# Designing an antibody against SWC7

The target is SWR1-complex protein 7 (SWC7) from Kluyveromyces lactis: MSTQNDSIALLLLQITLYHQQELAHADSSLSLDELLVEPIVDNTVVEKFTSHSMVQIYAPELAPLNIRSIKGLISDLFTNTNIQEPKNLITLANHYYSERLNYLQEEKIPELIQQMKDEYRKLAE

The starting binder is an antibody Fv: VH: EVQLVESGGGLVQPGGSLRLSCAASGFTFSSYSMNWVRQAPGKGLEWVSYISSDSDYIYYADSVKGRFTISRDNAKNSLSLQMNSLRDEDTAVYYCARESTSVTGWFHTYYGMDVWGQGTTVTVSS VL: DIQMTQSPSSVSASVGDRVTITCRASQGIRSWLAWYQQKPGKAPKFLIYKASSLQSGVPSRFSGSGSGTDFTLTISSLQPEDFATYYCQQANRYPYTFGGGTKVEIK

Predicted structure:
């Protein structure tokens, strides 16, 4: 449950961050450093997020959200994510990535190792 | 083996239209941004257009804006360039080229174009 | 747009010579510069990315250096297969732009 929410948050942050890089790469009047703190969220971000297979499969209630609601989700990530670093798209993305890695290391990988051991035991019988 | 093969070049009169195609094989086409680059006879390389892997980011050289349209079909592993209102100065060999990028942290670094096709020749002759 | 100026436009050299080609950007492009080799009738070949990183399969006699606005491609000991035209290209922002090319010819 929480790992799916972290993965969906990370997805939205990745899509939003990549969008800022492309905008700044194409328009010299835009500062990437400023966009990382106050990102431009337009229909490209909305379409990429709501149509993404992770959203369609694991968070289908988000698929019909409009631009106002997606902006709200991003604003909530800035407001509600508790981190020590100054908040921007990078530090937020690092946070959710670290939470997912911690889950894999502490829970999922040990579970898979045990499943492999059980499978080898069955084959040795 | 990674391969790009252009087609659709030919002779066309000024004001005419032509559609170029590029067939990709040997790699996951839908994961790569693509470019068109042209080279006029005896001249250097000129970037023409760019399209992102998902078609959400499309850019053109000023010399072709409003006349050329880049597109891709990821299901068919194909890249296209629709060329309208052709001019004498559009005469060139047209290459499709794969963008090479890397991600460091969360940033894309654009390396250049690591795989090129053999080119297809467009001649605009009055 | 970022203009890329290559010099020289051509160089005559012998096998074994050290050849240096320069490329200058009209504004800073960090290290986002690529080098290509092109032989007559062929597509360009990707040599160097990020100003100094060799693409896989490129001989170690090729090296690149520079950052910001001034960049150099060096061939430490020219071989017969190195006679070609060389292009730099900035990848810092759209539109991508190439230098005018440097033709390396046999003396």
């Amino acid at each position: 449950m929480s790992t799916q929410n972290d993965s969906i948050a990370l997805l939205l942050l990745q899509i939003t961050l990549y969008h800022q890089q492309e905008l700044a790469h194409a328009d010299s009047s835009l500062s990437l450093d400023e966009l990382l703190v106050e990102p431009i969220v337009d229909n490209t971000v909305v379409e990429k997020f709501t149509s993404h297979s992770m959203v369609q499969i694991y968070a289908p209630e988000l698929a019909p959200l409009n631009i106002r609601s997606i902006k709200g989700l991003i604003s909530d990530l800035f407001t509600n994510t508790n981190i020590q670093e100054p908040k921007n798209l990078i530090t937020l993305a690092n946070h959710y990535y670290s939470e997912r890695l911690n889950y894999l290391q502490e829970e999922k990988i040990p579970e898979l190792i045990q499943q492999m051991k059980d499978e080898y035991r069955k084959l040795a019988e | 083996e990674v391969q790009l093969v252009e087609s659709g070049g030919g002779l066309v009169q000024p004001g005419g239209s032509l559609r170029l195609s590029c067939a990709a094989s040997g790699f996951t086409f839908s994961s790569y941004s693509m470019n068109w680059v042209r080279q006029a006879p005896g001249k250097g390389l000129e970037w023409v257009s760019y399209i992102s892997s998902d078609s959400d980011y499309i850019y053109y050289a000023d010399s072709v804006k409003g006349r050329f349209t880049i597109s891709r079909d990821n299901a068919k592993n194909s890249l296209s360039l629709q060329m309208n209102s052709l001019r004498d100065e559009d005469t060139a060999v047209y290459y499709c080229a794969r963008e090479s990028t890397s991600v460091t942290g969360w940033f894309h670094t654009y390396y250049g174009m690591d795989v090129w096709g053999q080119g297809t020749t467009v001649t605009v002759s009055s | 747009d970022i203009q890329m100026t290559q010099s020289p436009s051509s160089v005559s050299a012998s096998v074994g010579d050290r050849v240096t080609i320069t490329c200058r950007a009209s504004q800073g492009i960090r290290s986002w510069l690529a080098w290509y080799q092109q032989k007559p009738g062929k597509a360009p070949k990707f040599l160097i990315y990020k100003a100094s990183s060799l693409q896989s399969g490129v001989p170690s006699r090729f090296s690149g250096s520079g950052s910001g606005t001034d960049f150099t491609l060096t061939i430490s000991s020219l071989q017969p297969e190195d006679f070609a035209t060389y292009y730099c290209q900035q990848a810092n922002r759209y539109p991508y732009t190439f230098g005018g090319g440097t033709k390396v010819e046999i003396k």

Antibody residues are marked HC (heavy chain) or LC (light chain), and unmarked residues belong to the target. Numbering is sequential along each chain. All structures and binding outcomes here are computed, not measured.

The site is mostly helical. In CDR-H3, HC W106 and HC F107 lie against a largely nonpolar patch that includes target L10, L17, I90 and Y97. CDR-H2 meets target Y18, H19 and E22 and forms salt bridges with K48, while CDR-L3 gathers around target H25.

## 1. HC F107L, HC T109E and LC N92D

Problem: What happens when HC F107L shrinks a CDR-H3 side chain while HC T109E and LC N92D add negative charges?

Solution: The variant ranks higher and becomes the running best. The leucine keeps the phenylalanine's contacts with target Q21 and I90 but no longer reaches L17 or L32. HC 109 makes no lasting contact in either form, and LC 92 keeps its backbone hydrogen bond to target H25. Packing is also lost elsewhere, so the contacts do not explain the gain, and no single mutation can be credited.

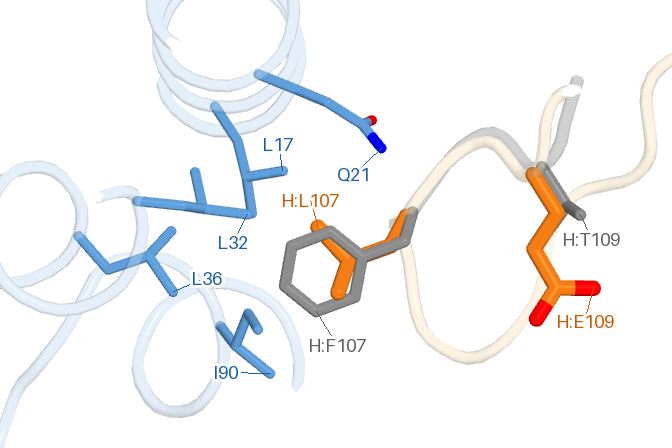
HC F107L and HC T109E, with old side chains in gray, new ones in orange, and target L17, Q21, L32 and I90 in blue. The close-ups each come from a single predicted structure, whose polar contacts are dashed; the discussion ignores those that don't recur across predictions.

## 2. HC S33N, LC D92Y and LC Y94W

Problem: How does HC S33N in CDR-H1 fare alongside LC D92Y and LC Y94W in CDR-L3?

Solution: The combination is predicted to weaken binding and is dropped. LC Y94 hydrogen-bonds to target E22 and pairs its backbone with that of H25. Tryptophan still rests on H25 and A26 but loses those bonds, plausibly because it is bulkier and lacks the hydroxyl. LC 92 also loses its bond to H25, and HC N33 only grazes target Y18.

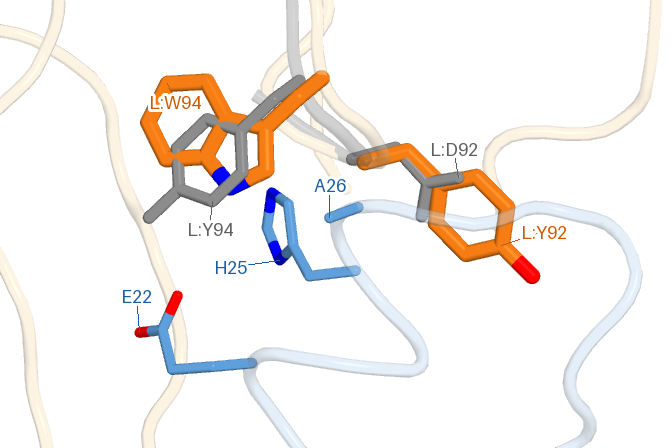
LC Y94W and LC D92Y with target E22, H25 and A26.

## 3. HC Y110F

Problem: What follows when HC Y110F removes a hydroxyl from CDR-H3?

Solution: The mutation is predicted to be tolerated, without gain, so the running best stays. The ring still lies against target H25, but the hydrogen bond to E22 disappears. HC Y50 now bonds to E22, which may compensate.

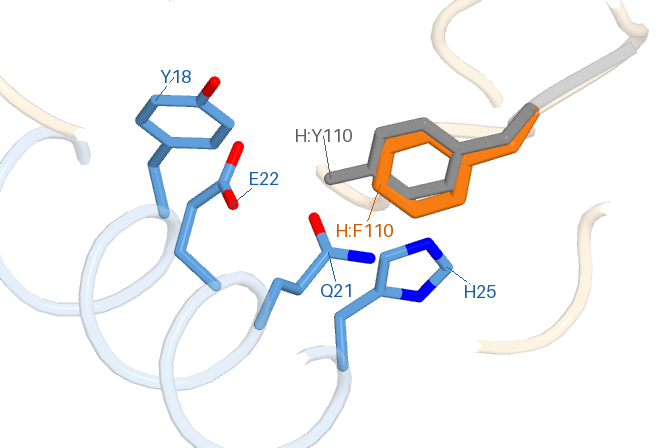
HC Y110F with target Y18, Q21, E22 and H25.

## 4. HC W106F and HC H108Y

Problem: How does CDR-H3 respond to the ring exchanges HC W106F and HC H108Y?

Solution: This variant probably ranks lower and is not kept. Phenylalanine covers much the same surface as tryptophan but has no ring NH to hydrogen-bond to target N94. Tyrosine at HC 108 preserves the histidine's packing against target Y18 and backbone bond to Q21. The missing N94 bond is the likelier cause, though neither mutation is tested alone.

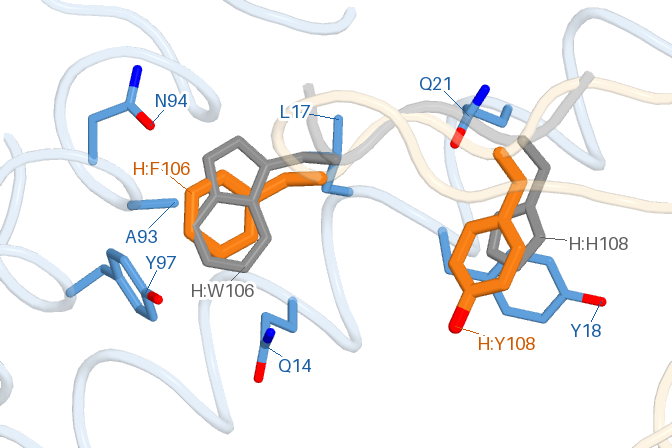
HC W106F and HC H108Y with target Q14, Y18, Q21, N94 and Y97.

## 5. HC S33N and LC D92Y

Problem: What do HC S33N and LC D92Y do with LC Y94 left in place?

Solution: The pair is predicted to strengthen binding and joins the running best. LC Y92 retains the backbone bond to target H25, HC N33 brushes Y18 where serine had no regular contact, and LC R93 regains contact with target S28. Variant 2 differs only by LC Y94W, which identifies that mutation as the source of its predicted damage.

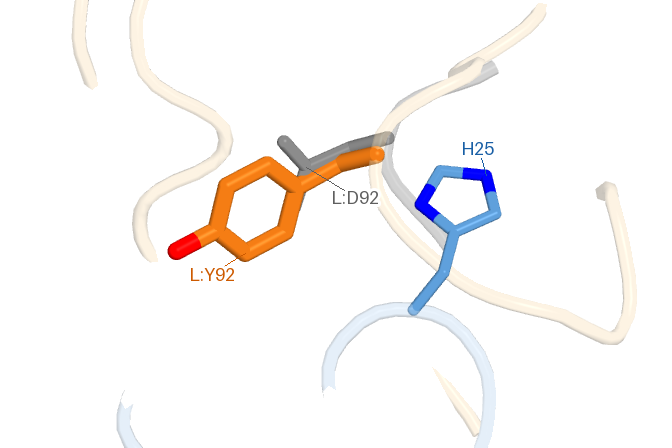
LC D92Y beside target H25.

## 6. HC S55K, HC T101Y and HC S102K

Problem: What is the effect of larger side chains from HC S55K in CDR-H2 and HC T101Y and HC S102K in CDR-H3?

Solution: The ranking is about the same, and none is carried forward. These positions hold no consistent contact with the target before or after, so the added charges and ring apparently find no partner.

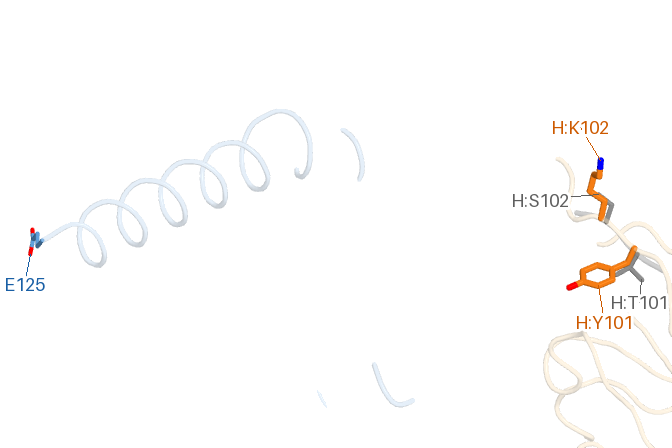
HC S102K and HC T101Y with target E125.

## 7. HC S102K and LC Y92N

Problem: What if HC S102K is paired with LC Y92N, which restores the starting asparagine?

Solution: The changes are predicted to be neutral together, and the running best stands. The lysine again finds no stable partner. LC 92 bonds to target H25 as tyrosine or asparagine, as it did as aspartate, which fits an interaction made through the backbone.

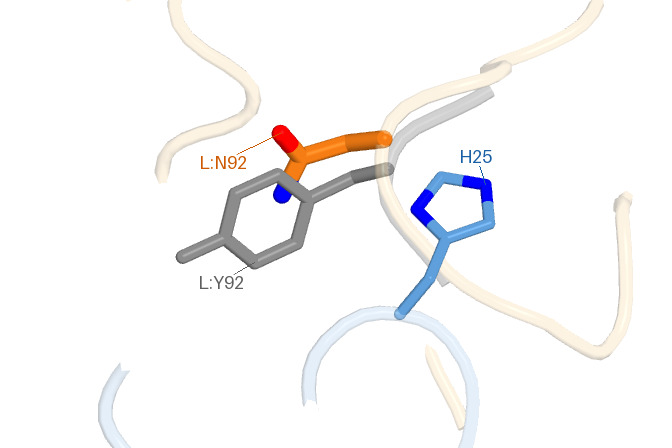
LC Y92N beside target H25.

## 8. LC K50A

Problem: What comes of trimming a CDR-L2 lysine with LC K50A?

Solution: The mutation is predicted to destabilize the complex, so the lysine stays. Neither side chain steadily touches the target, and LC W32 even gains contact with target H25, leaving the loss unexplained by contacts. The lysine might support neighboring loops or attract the acidic target from a distance.

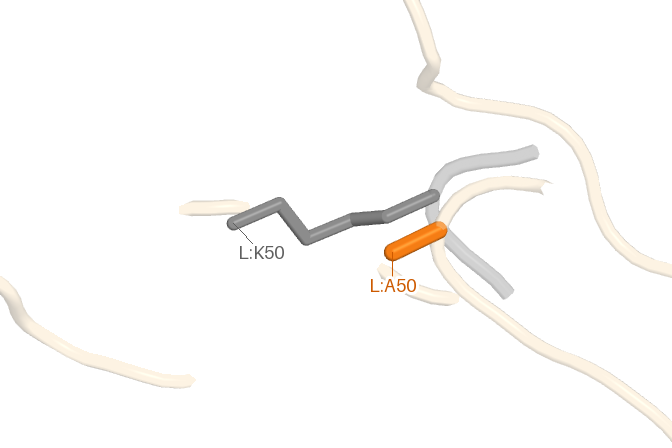
LC K50A, with no target residue near enough to be drawn.

## 9. HC H108Q and LC Y92N

Problem: How does LC Y92N fare with HC H108Q, which swaps a ring for a flexible amide?

Solution: The variant ranks slightly lower and is set aside. Both positions keep their backbone bonds, but glutamine loses the histidine's packing against target Y18. Since LC Y92N appears harmless in variant 7, that lost packing is a reasonable suspect.

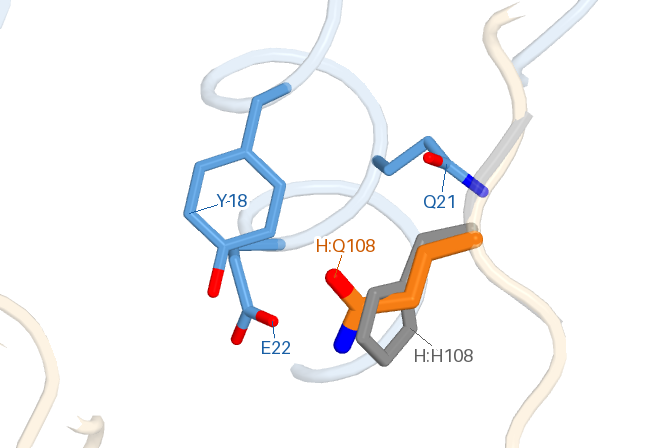
HC H108Q with target Y18, Q21 and E22.

## 10. HC Y57W

Problem: What does a larger ring in CDR-H2, through HC Y57W, do to the complex?

Solution: It is predicted to be severely damaging, and tyrosine is retained. HC Y57 nestles among target Y18, H19, E22 and T44 and hydrogen-bonds to H19. Tryptophan reaches L23 but gives up Y18, T44 and the hydrogen bond, while LC Y96 loses contact with target H25. This spot seems to suit tyrosine's size and hydroxyl closely.

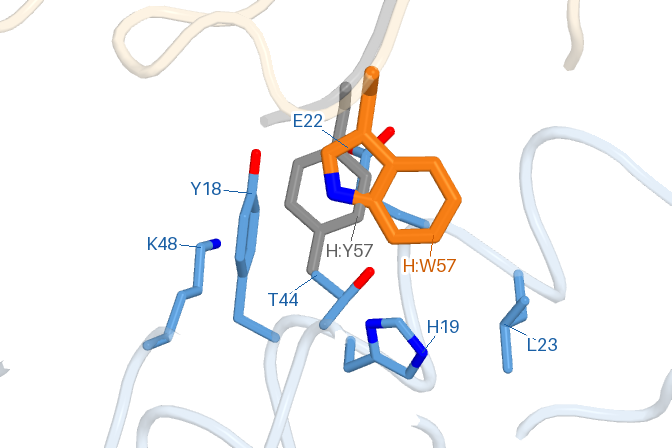
HC Y57W with target Y18, H19, E22, L23 and T44.

## 11. HC E99D, HC Y110W and LC Y92N

Problem: What results from combining HC E99D and HC Y110W in CDR-H3 with LC Y92N?

Solution: A slight advantage is predicted, and all three enter the running best. Tryptophan trades the hydrogen bond to target E22 for broader packing across Q21, E22 and H25, and LC W32 also meets H25. HC 99 has no lasting target contact either way, and LC 92 keeps its backbone bond. The wider packing may help, but its effect is not isolated.

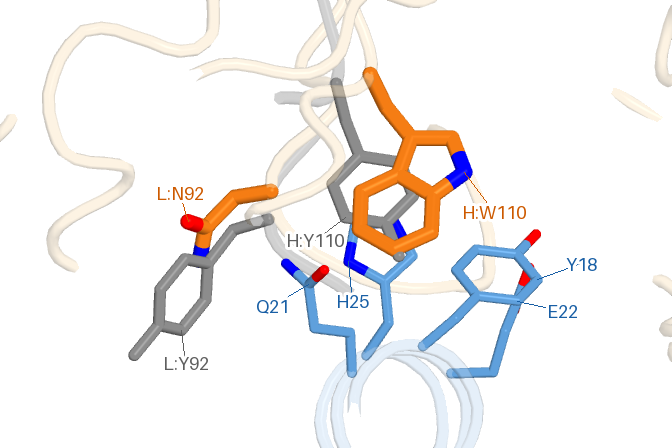
HC Y110W and LC Y92N with target Q21, E22 and H25.

## 12. HC W110Y and LC A91S

Problem: What happens when HC W110Y restores tyrosine and LC A91S adds a hydroxyl to CDR-L3?

Solution: The variant ranks about level and is not adopted. Tyrosine recovers the bond to target E22 at the cost of the broader packing, and HC Y59 also bonds to E22. LC 91 keeps its backbone bond to target H25, while LC W32 and LC Y96 lose their packing there. Gains and losses may roughly cancel.

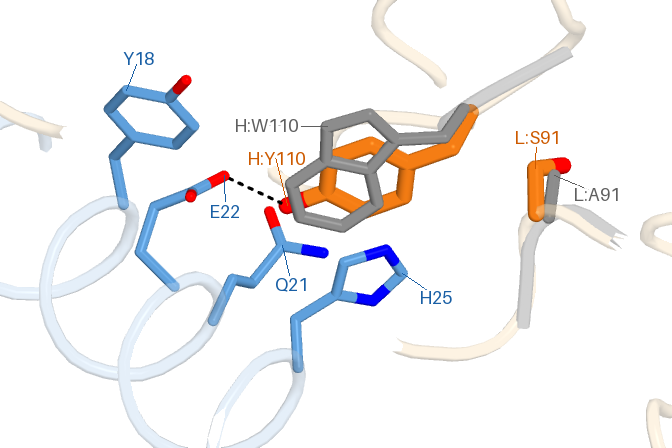
HC W110Y and LC A91S with target Q21, E22 and H25.

## 13. HC H108Q

Problem: How does HC H108Q behave alone in the running best?

Solution: It is predicted to be tolerated but brings no gain, so histidine stays. Glutamine keeps the backbone bond to target Q21 and, unlike in variant 9, the packing against Y18. This suggests that covering Y18 matters more than having a ring.

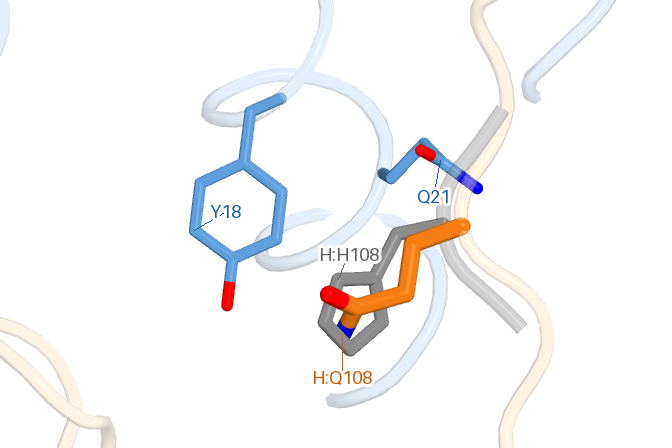
HC H108Q with target Y18 and Q21.

## 14. HC S52N, HC H108Q and LC A91S

Problem: What if HC S52N in CDR-H2 accompanies HC H108Q and LC A91S?

Solution: Predicted binding hardly changes, and the running best remains. HC N52 just reaches target Y18, where serine had no steady contact, and the other two positions keep their interactions. HC Y59 and HC W106 gain contacts, perhaps offset by HC W110 slipping off target Q21 and E22.

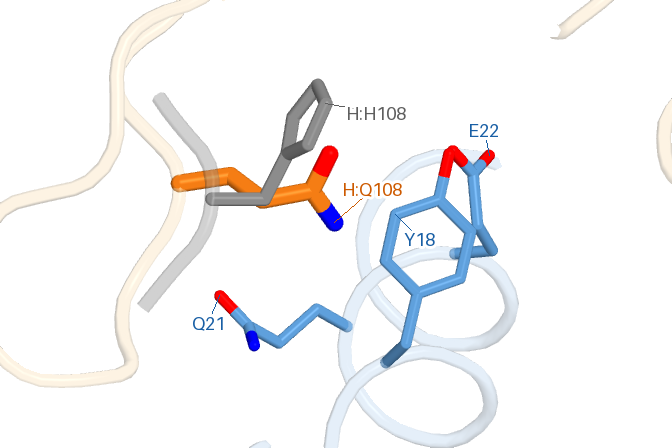
HC H108Q with target Y18, Q21 and E22.

## 15. HC S52N, HC W110Y and LC A91S

Problem: How do HC S52N and LC A91S fare with HC W110Y instead?

Solution: The trio is predicted to stabilize the complex slightly and becomes the running best. HC N52 now hydrogen-bonds to target Y18, HC Y110 and HC Y59 bond to E22, and LC S91 keeps the backbone bond to H25. Only HC S52N separates this from variant 12, so its longer polar side chain probably supplies the small gain. Variant 14, where the Y18 bond does not form, suggests that the benefit depends on its surroundings.

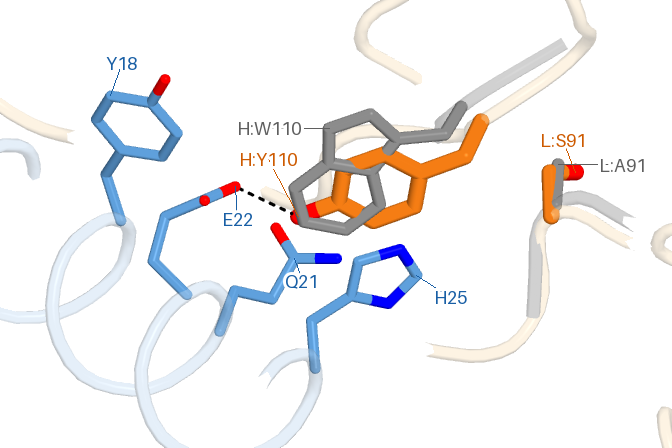
HC W110Y and LC A91S with target Y18, Q21, E22 and H25.

## The resulting design

Variant 15 is the overall best and ranks far higher than the start. It carries HC S33N, HC S52N, HC E99D, HC F107L, HC T109E and LC A91S, and its interface is predicted with confidence.

Its sequence is: VH: EVQLVESGGGLVQPGGSLRLSCAASGFTFSSYNMNWVRQAPGKGLEWVSYINSDSDYIYYADSVKGRFTISRDNAKNSLSLQMNSLRDEDTAVYYCARDSTSVTGWLHEYYGMDVWGQGTTVTVSS VL: DIQMTQSPSSVSASVGDRVTITCRASQGIRSWLAWYQQKPGKAPKFLIYKASSLQSGVPSRFSGSGSGTDFTLTISSLQPEDFATYYCQQSNRYPYTFGGGTKVEIK

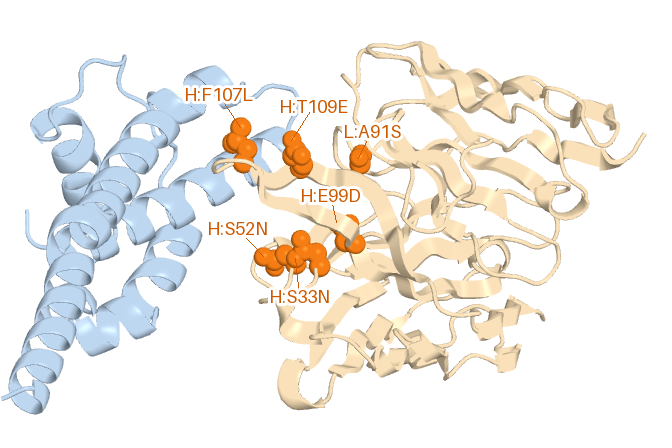
The whole final complex, with the target in pale blue, the binder in pale orange, and side chains that differ from the start as orange spheres.

## What SWC7 wants from a binder

The predictions favor aromatic residues that both pack and hydrogen-bond: tyrosine at HC 57 against target Y18 and H19, tyrosine at LC 94 against E22 and H25, and probably tryptophan at HC 106 beside N94. They also lean toward a residue at HC 108 that covers target Y18 and an asparagine at HC 52 placed to bond with it. HC D54 and HC D56 pair with target K48, though neither is varied.

Other positions allow more choice. Leucine serves at HC 107, HC 110 accepts tyrosine, phenylalanine or tryptophan against target H25, and LC 91 and LC 92 make their backbone bonds with different side chains.

The predictions argue against tryptophan at HC 57 or LC 94, and against trimming LC K50 to alanine despite its lack of steady contact. Added bulk or charge at HC 55, HC 101 and HC 102 brings no predicted benefit.